The target is profilin from monkeypox virus.

Target sequence: MAEWHKIIEDISKNNKFEDAAIVDYKTTKNVLAAIPNRTFAKINPGEVIPLITNHNILKPLIGQKFCIVYTNSLMDENTYAMELLTGYAPVSPIVIARTHTALIFLMGKPTTSRRDVYRTCRDHATRVRATGN

Starting antibody Fv, with VH and VL each numbered sequentially: VH: QVQLQQSGPRLVRPSQTLSLTCAISGDSLGKEVAFWSWIRQSPSRGLEWLGRTFEFNPEINDYAVSVKSRITVNPDTSRNQFTLQLNSVTPEDTALYYCAREIIPYGVISIWGQGTLVTVSS VL: QSALTQPASVSGSPGQSITISCTGTSSDVEDDDFDSWYQQHPDKAPKVLLYEDNERMSGVSSRFSGSKSGNTASLTISGLQAEDQADYHCSSDDFFIPAVFGGGTKLTVL

Predicted starting complex, target first:
Amino acid sequence: MAEWHKIIEDISKNNKFEDAAIVDYKTTKNVLAAIPNRTFAKINPGEVIPLITNHNILKPLIGQKFCIVYTNSLMDENTYAMELLTGYAPVSPIVIARTHTALIFLMGKPTTSRRDVYRTCRDHATRVRATGN
Amino acid sequence: QVQLQQSGPRLVRPSQTLSLTCAISGDSLGKEVAFWSWIRQSPSRGLEWLGRTFEFNPEINDYAVSVKSRITVNPDTSRNQFTLQLNSVTPEDTALYYCAREIIPYGVISIWGQGTLVTVSS
Amino acid sequence: QSALTQPASVSGSPGQSITISCTGTSSDVEDDDFDSWYQQHPDKAPKVLLYEDNERMSGVSSRFSGSKSGNTASLTISGLQAEDQADYHCSSDDFFIPAVFGGGTKLTVL
């Protein structure tokens, strides 16, 4: 709760990122925290379910906009990350990282390296997982 | 695997539009996610990336700043091909033009067409 | 706006090792500045040799290797052969950032 909003606040201070949200995947599948007035704040439960159940997903809807998956280790307990790009202009890197209870969605700006988005998103998820969440 | 075959005129007058076509073939087509791009090469400028389209979706096209106001890359999924249009050409646009396939997530240009030398002159 | 600088030419004798450098000029080079290397023989399209600094494309000889230190990437060709005489281009290879090429290096095998 307070931890989720703190993660979004920390991300928002960094000029490399365009959008972020944290979404429950265990119970309600609702947005727990998000940058307001951005695409990821609009993520709904129907978009969450395929991400965690379809290991061959290629073109998920995320905030009612298509994205394209090019690496999927989301459900792997060692990696717990999926890498995507926006299926719309401007082409931007996206990472989804899975904690024990939530998915952290992070979008970089078009000029932000995919490694920076991956590291930032996954590091937040790793820290949350260490708390049991 | 994937092969790229280029076609189009070799002479274009100044102020006209340069149009080139790249036909895509091969037994892996449509099974991997890729960008399809155009690169040109000249003695004075070397290799110069021009722009790309992604899975035949022009909404996610990306163009080099130097040509952004004049370039369009158009997909044609019905024919498995994509085109380059470069408007208002000048002699500085004289170059060897390549179409290419870029590998995601690296942006590596793994497959190149055979090249088309385009001369822009009166 | 990044530029990649390569020497205009290098030379070596058969059997020797040579190194071609590629240096970035932007302080943002460390942000996903994976480098790739292309070989281009006369009248031929470039062919990718290496990507992500040191990963060899399938079918490329282990005589080609790459390294990176700071904002400089290096291509090393060991056991130099006559067929290695070609132009070599470096490139930044993050697909989210428009590709930038070096000016090219002509390798002459003596």

All structures and binding effects described here are computed predictions, which only experiments could confirm.

## Candidate 1: CDR-H2 and CDR-L3

Q: What does VH I60L + VL D94G do to the starting design?

A: The modelled interface improves, making this the incumbent, or best design so far. The starting antibody cannot be placed reliably, but now VH L60 rests against target G87, Y88, A89 and V91, a largely nonpolar loop that suits leucine. VL G94 makes no lasting contact, though losing a charge could matter indirectly. Either swap may be responsible.

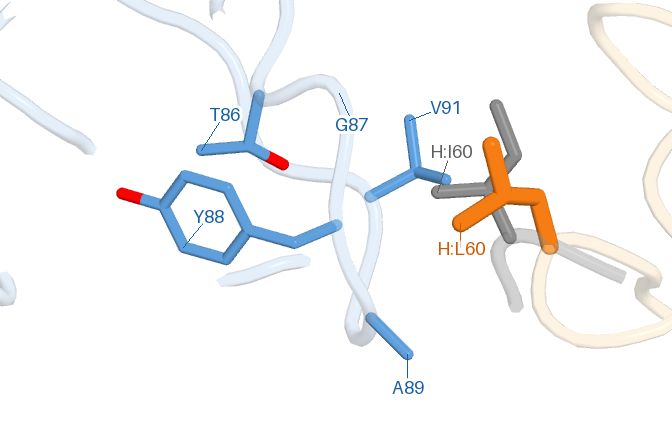
VH I60L beside target G87, Y88, A89 and V91, with the old side chain gray, the new one orange and target residues blue. Only one of the repeated predictions is pictured each time, with dashes for its possible hydrogen bonds; the description keeps to bonds found in a majority of the models.

## Candidate 2: Across the VH loops

Q: How does VH V33T + VH N57F + VH I103L fare?

A: The combination is computed to be favorable and is carried forward. The antibody shifts, and VH F57 in CDR-H2 lies against target K59, F66, I68 and G87, whereas the asparagine had no stable partner. Burying an aromatic ring plausibly helps, although that swap is not tested alone. VH T33 loses valine's contact with target I68, and VH position 103 stays disengaged.

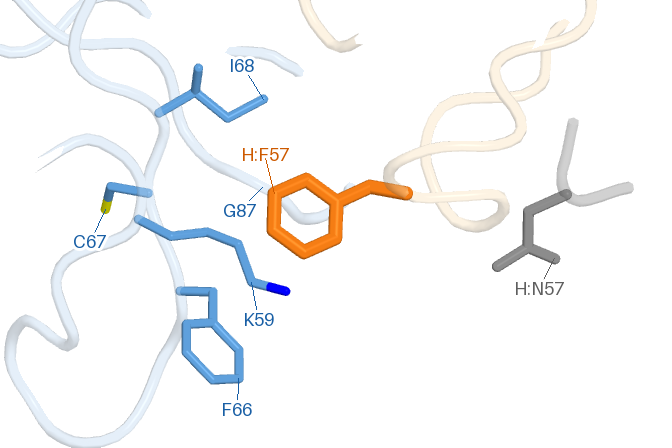
VH N57F near target K59, F66, I68 and G87, with the old binder overlaid on the new pose.

## Candidate 3: CDR1 and CDR3 of both chains

Q: What comes of VH E32N + VH P105K + VL V29M + VL F96N?

A: These swaps are expected to enhance affinity, and all join the incumbent. VH K105 keeps proline's contact with target Y70, trades R114 for T71 and forms a salt bridge with E83, which proline cannot do. VH N32 hydrogen-bonds to the backbone of target V69, while VL N96 gives up packing on target L85 and bonds to the backbone of V91 and P110. VL M29 has no regular partner. The new polar pairings may together explain the gain.

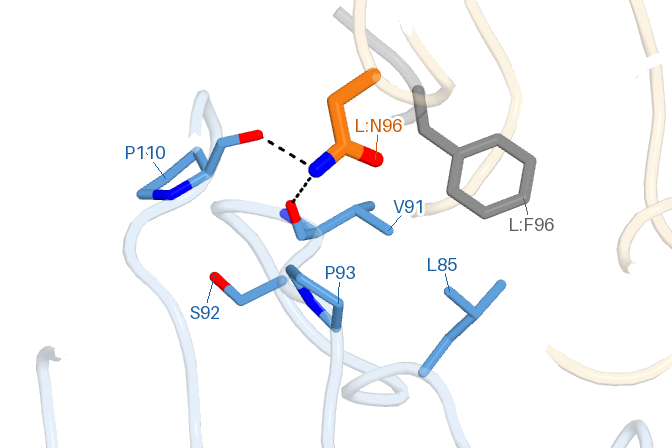
VL F96N with target L85, V91 and P110.

## Candidate 4: Asparagine and leucine

Q: Does VH F56N + VL G94L change the picture?

A: The pair is predicted to be neutral, so the incumbent stays. VH position 56 loses its packing on target I68, and VL L94 finds no partner. Elsewhere, a hydrogen bond to target L58 appears and one to V91 disappears, so gains and losses may cancel.

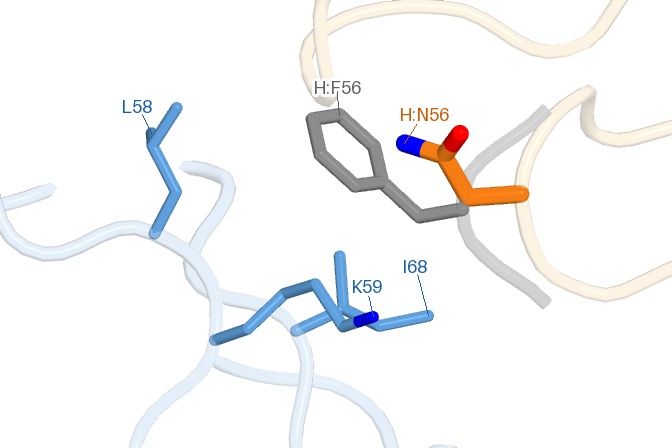
VH F56N alongside target L58, K59 and I68.

## Candidate 5: Alanine in CDR-L1

Q: What happens with VL F34A alone?

A: Computed binding is essentially unchanged, and the swap is not kept. Phenylalanine lies against target R114 and R115, while alanine retains only R115. With a little new packing elsewhere, the ring appears dispensable in this setting.

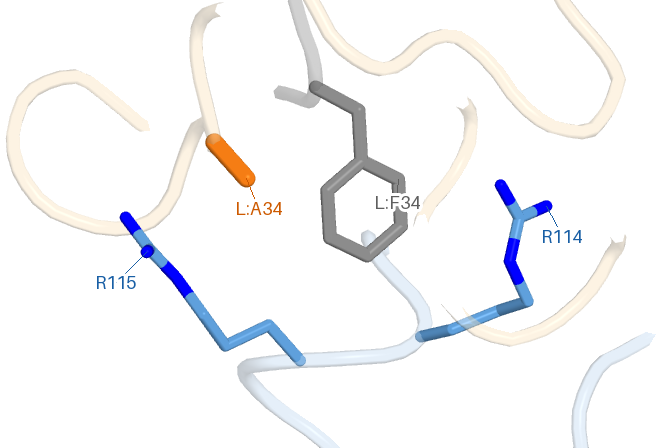
VL F34A next to target R114 and R115.

## Candidate 6: Glycine in CDR-L1

Q: What is the effect of VL D32G?

A: Computed binding goes up, giving a new incumbent. The aspartate forms a salt bridge with target R119 but also sits near the like-charged D116. Glycine gives up both and hydrogen-bonds through its backbone to target S113. Relief from repulsion, perhaps with extra backbone freedom, seems to outweigh the lost bridge.

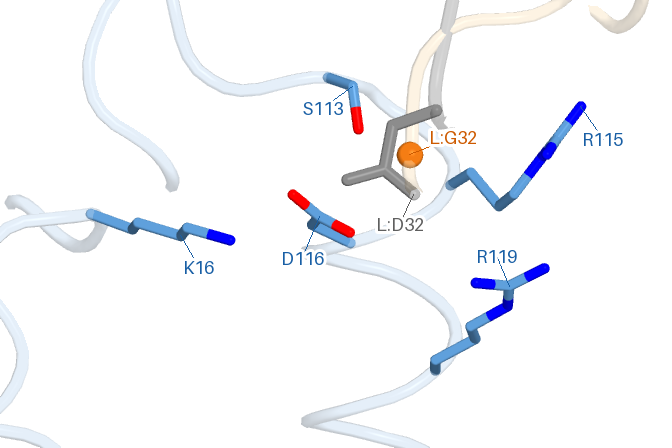
VL D32G among target S113, R115, D116 and R119.

## Candidate 7: Acidic positions in VL

Q: Where does VL D31E + VL E52Y lead?

A: The modelled interface deteriorates slightly, and the incumbent stands. VL D31 grazes target R115 and R119, whereas the longer glutamate holds neither. VL position 52 in CDR-L2 only brushes target R115 either way. The small cost may be indirect, as VH F35 and VH F54 both lose target L85.

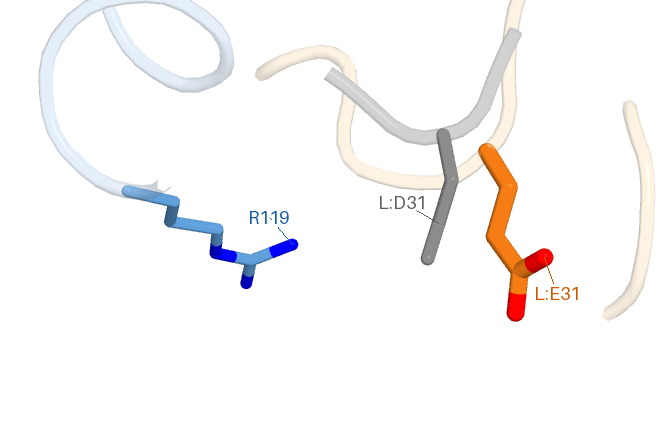
VL D31E with target R119.

## Candidate 8: CDR-H2 and CDR-H3

Q: How does the design respond to VH L60E + VH I104S?

A: The pair is predicted to be strongly deleterious and is dropped. The antibody no longer has a dependable placement. In the incumbent, VH L60 covers the target loop around Y88 and V91, and VH I104 leans on target Y70. A charged glutamate and a small, polar serine probably suit those surfaces poorly, though their effects cannot be separated.

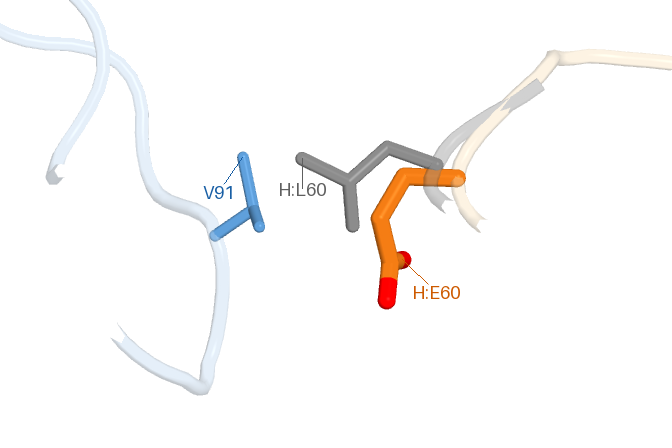
VH L60E near target V91, with the old binder superimposed on the new pose.

## Candidate 9: Tryptophan and serine

Q: What follows from VH N32W + VL F95S?

A: Computed binding goes down sharply, so neither swap stays. VL F95 in CDR-L3 nestles against target L85, V91, S92, P93 and R114, while serine instead engages T112, S113 and R114. VH W32 meets target L58 and K59 in place of I68. The antibody repositions, and VH F54 leaves target L85 and V91. Uncovering that hydrophobic patch is a likely cost, and either swap could contribute.

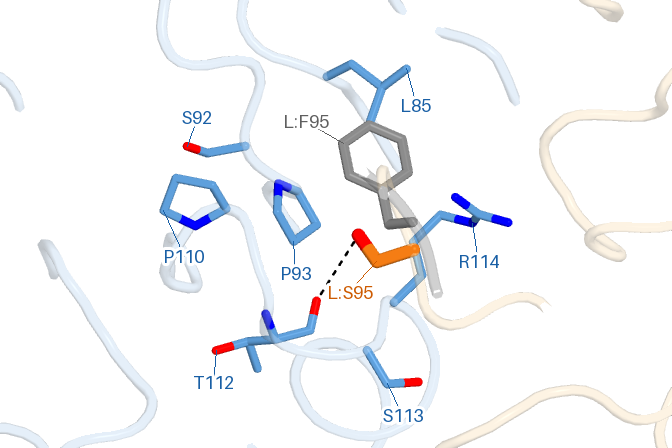
VL F95S with target L85, P93, T112, S113 and R114.

## Candidate 10: Both CDR3 loops and CDR-L1

Q: What about VH K105V + VL G32H + VL F95M?

A: This set is computed to be highly unfavorable, and the incumbent remains. VH V105 still touches target Y70 but cannot pair with E83. VL H32 lacks glycine's backbone bond to target S113, and VL D93 loses its salt bridge to target R114. Since VL M95 preserves the ring's packing partners, the lost polar interactions are the likelier explanation.

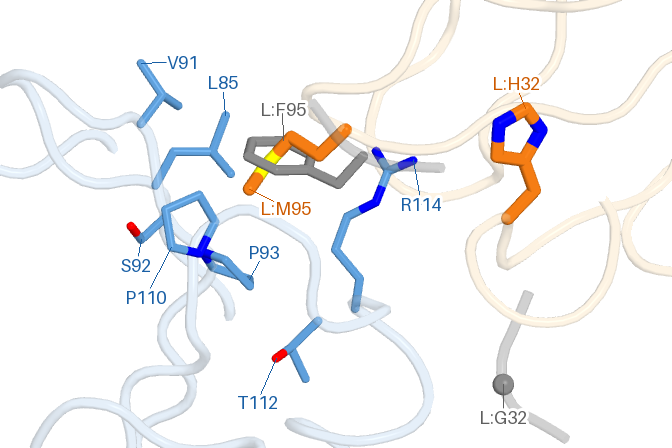
VL F95M + VL G32H, shown with target L85, V91, P93 and R114.

## Candidate 11: Redistributing charge

Q: How does VH G107R + VL D31A + VL F34E + VL N96V compare?

A: The modelled interface is about as good as before, and the swaps are set aside. VL A31 bonds through its backbone to target S113, and VL E34 bonds to the backbone of target R114 and R115. VL V96 loses the hydrogen bond to target V91 but picks up P90, while VH R107 only skims the surface. Lost packing on target I68 and L85 may offset the additions.

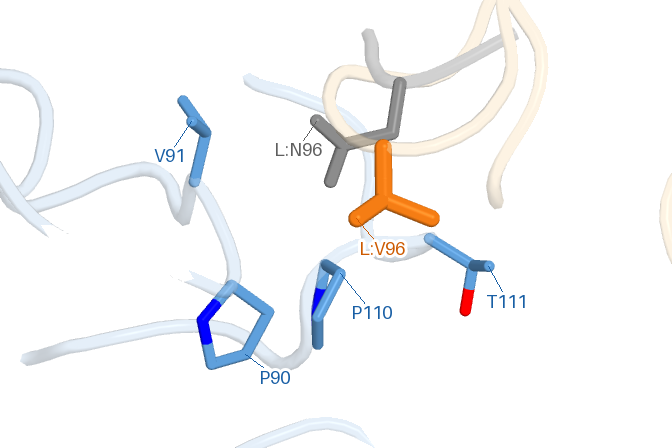
VL N96V beside target P90, V91, P110 and T111.

## Candidate 12: CDR-L2 and CDR-L3

Q: What does VL M57P + VL G94L bring?

A: The pair is predicted to be beneficial and enters the incumbent. Neither position engages the target consistently, before or after. VH K105 gains a backbone hydrogen bond to target R114, and VL F95 loses target P93, which does not clearly explain the result. Adding proline and replacing glycine could stiffen the loops, but VL G94L also belongs to the neutral candidate 4, so its own contribution is uncertain.

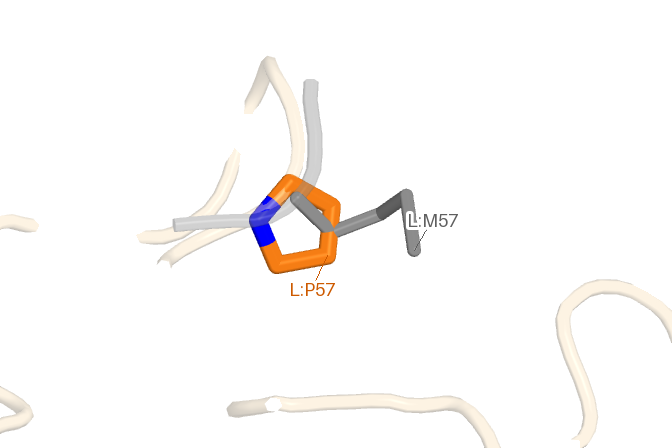
VL M57P, with no target residue near enough to draw.

## Candidate 13: CDR-H3 with CDR-L1 and CDR-L3

Q: What is the result of VH Y106L + VH G107N + VL D33T + VL F95A?

A: It is expected to reduce affinity greatly and is discarded. VH N107 hydrogen-bonds to target R114 and the VL T33 backbone to target R115, while VH L106 makes no lasting contact. However, VL A95 sits by target T112 and S113, abandoning L85 and V91, which VH F54 also loses. The new bonds apparently cannot replace that hydrophobic packing.

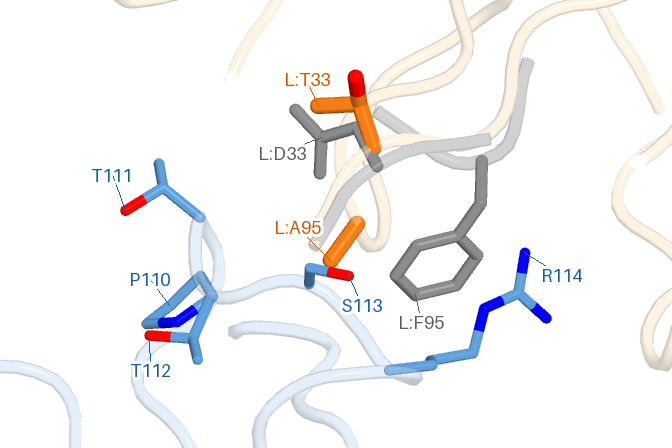
VL F95A + VL D33T near target T112, S113 and R114, with the old binder overlaid on the new pose.

## Candidate 14: The VH loops and CDR-L1

Q: How does VH A34V + VH F56N + VH I104V + VL D33T turn out?

A: The modelled interface deteriorates severely, leaving the incumbent in place. VH V104 retains isoleucine's contacts with target Y70 and R114, VH V34 stays unengaged, and VL T33 adds a backbone bond to target R115. VH N56 loses target K59, though that swap is tolerated in candidate 4. These local changes hardly explain the drop, and VH F54 leaving target L85 and V91 may matter more.

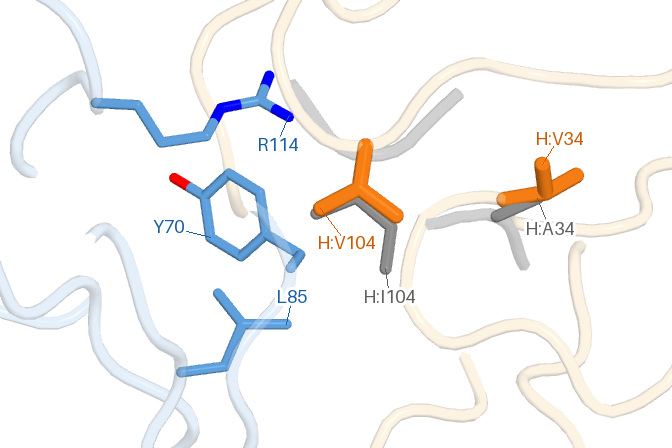
VH I104V + VH A34V with target Y70, L85 and R114.

## Candidate 15: Methionine in CDR-H1

Q: What does VH K31M do by itself?

A: Computed binding goes down steeply, so the lysine stays. It only grazes target L58, and methionine makes no persistent contact, so direct interactions offer little explanation. Its neighbor VH N32 switches from the backbone of target L58 to that of V69, and VH F54 again loses target L85 and V91. The lysine may help position the surrounding loops.

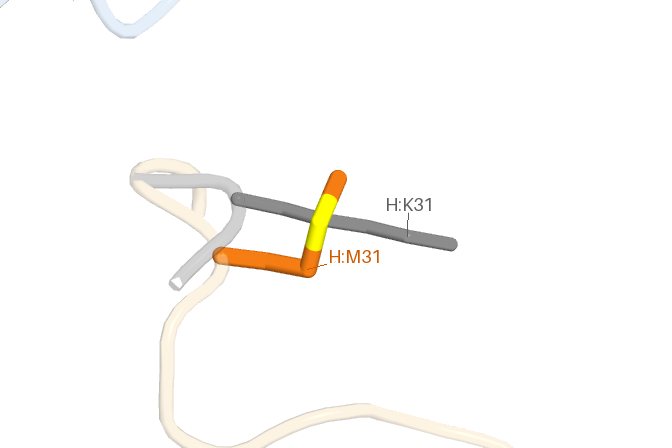
VH K31M, with no target residue within drawing range.

## Candidate 16: Phenylalanines in CDR-H2 and CDR-L1

Q: What is the verdict on VH F54L + VL F34A?

A: The pair is computed to be unfavorable and is not adopted. VH F54 spans target I68, L85 and V91, whereas leucine merely brushes I68. VL A34 loses target R115, the antibody shifts, and VH F57 slips off target F66 and G87. Because VL F34A alone is neutral on an earlier incumbent, VH F54L is the likelier cause.

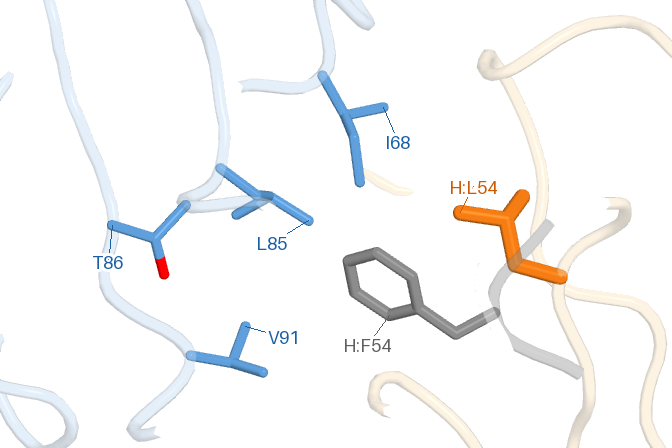
VH F54L with target I68, L85, T86 and V91.

## The overall best design

Candidate 12 is predicted to bind far better than the start, and it also carries the swaps from candidates 1, 2, 3 and 6, with VL position 94 ending as leucine.

Its sequence: VH: QVQLQQSGPRLVRPSQTLSLTCAISGDSLGKNTAFWSWIRQSPSRGLEWLGRTFEFFPELNDYAVSVKSRITVNPDTSRNQFTLQLNSVTPEDTALYYCARELIKYGVISIWGQGTLVTVSS VL: QSALTQPASVSGSPGQSITISCTGTSSDMEDGDFDSWYQQHPDKAPKVLLYEDNERPSGVSSRFSGSKSGNTASLTISGLQAEDQADYHCSSDLFNIPAVFGGGTKLTVL

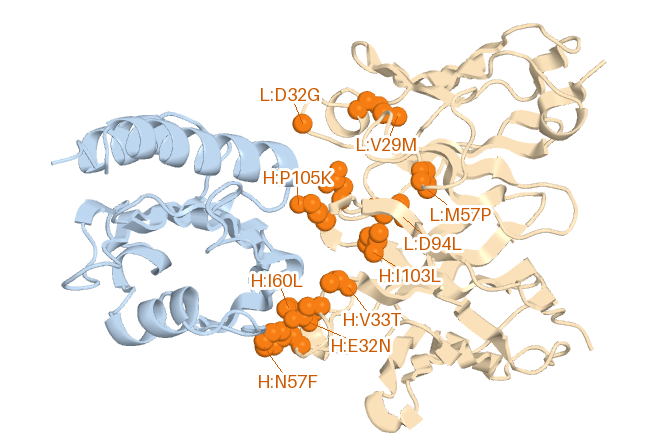
The final complex, with the target pale blue, the binder pale orange and side chains that differ from the start as orange spheres.

## What this target wants

The predictions favor broad hydrophobic coverage. Aromatic rings at VH F54 and VL F95 share target L85 and V91, while VH F57 covers target K59, F66, I68 and G87, with the more replaceable VH F56 alongside. Aliphatic side chains suit VH L60, on the target's Y88 loop, and VH I104, on target Y70.

Around that core, they favor matched charges: VH K105 with target E83, VL D93 with target R114, and VL D53 with target R115. VH N32 supplies an amide for the target backbone, and VL G32 offers its own backbone to target S113. VH K31 is preferred over methionine despite scant contact.

The models argue against an acid beside target D116 and, on the evidence of combined swaps, against polar residues at VH positions 60 and 104, an uncharged VH position 105, or smaller side chains at VH position 54 and VL position 95. The most persistent warning sign is lost packing on target L85 and V91 together, which extra hydrogen bonds elsewhere do not appear to repay.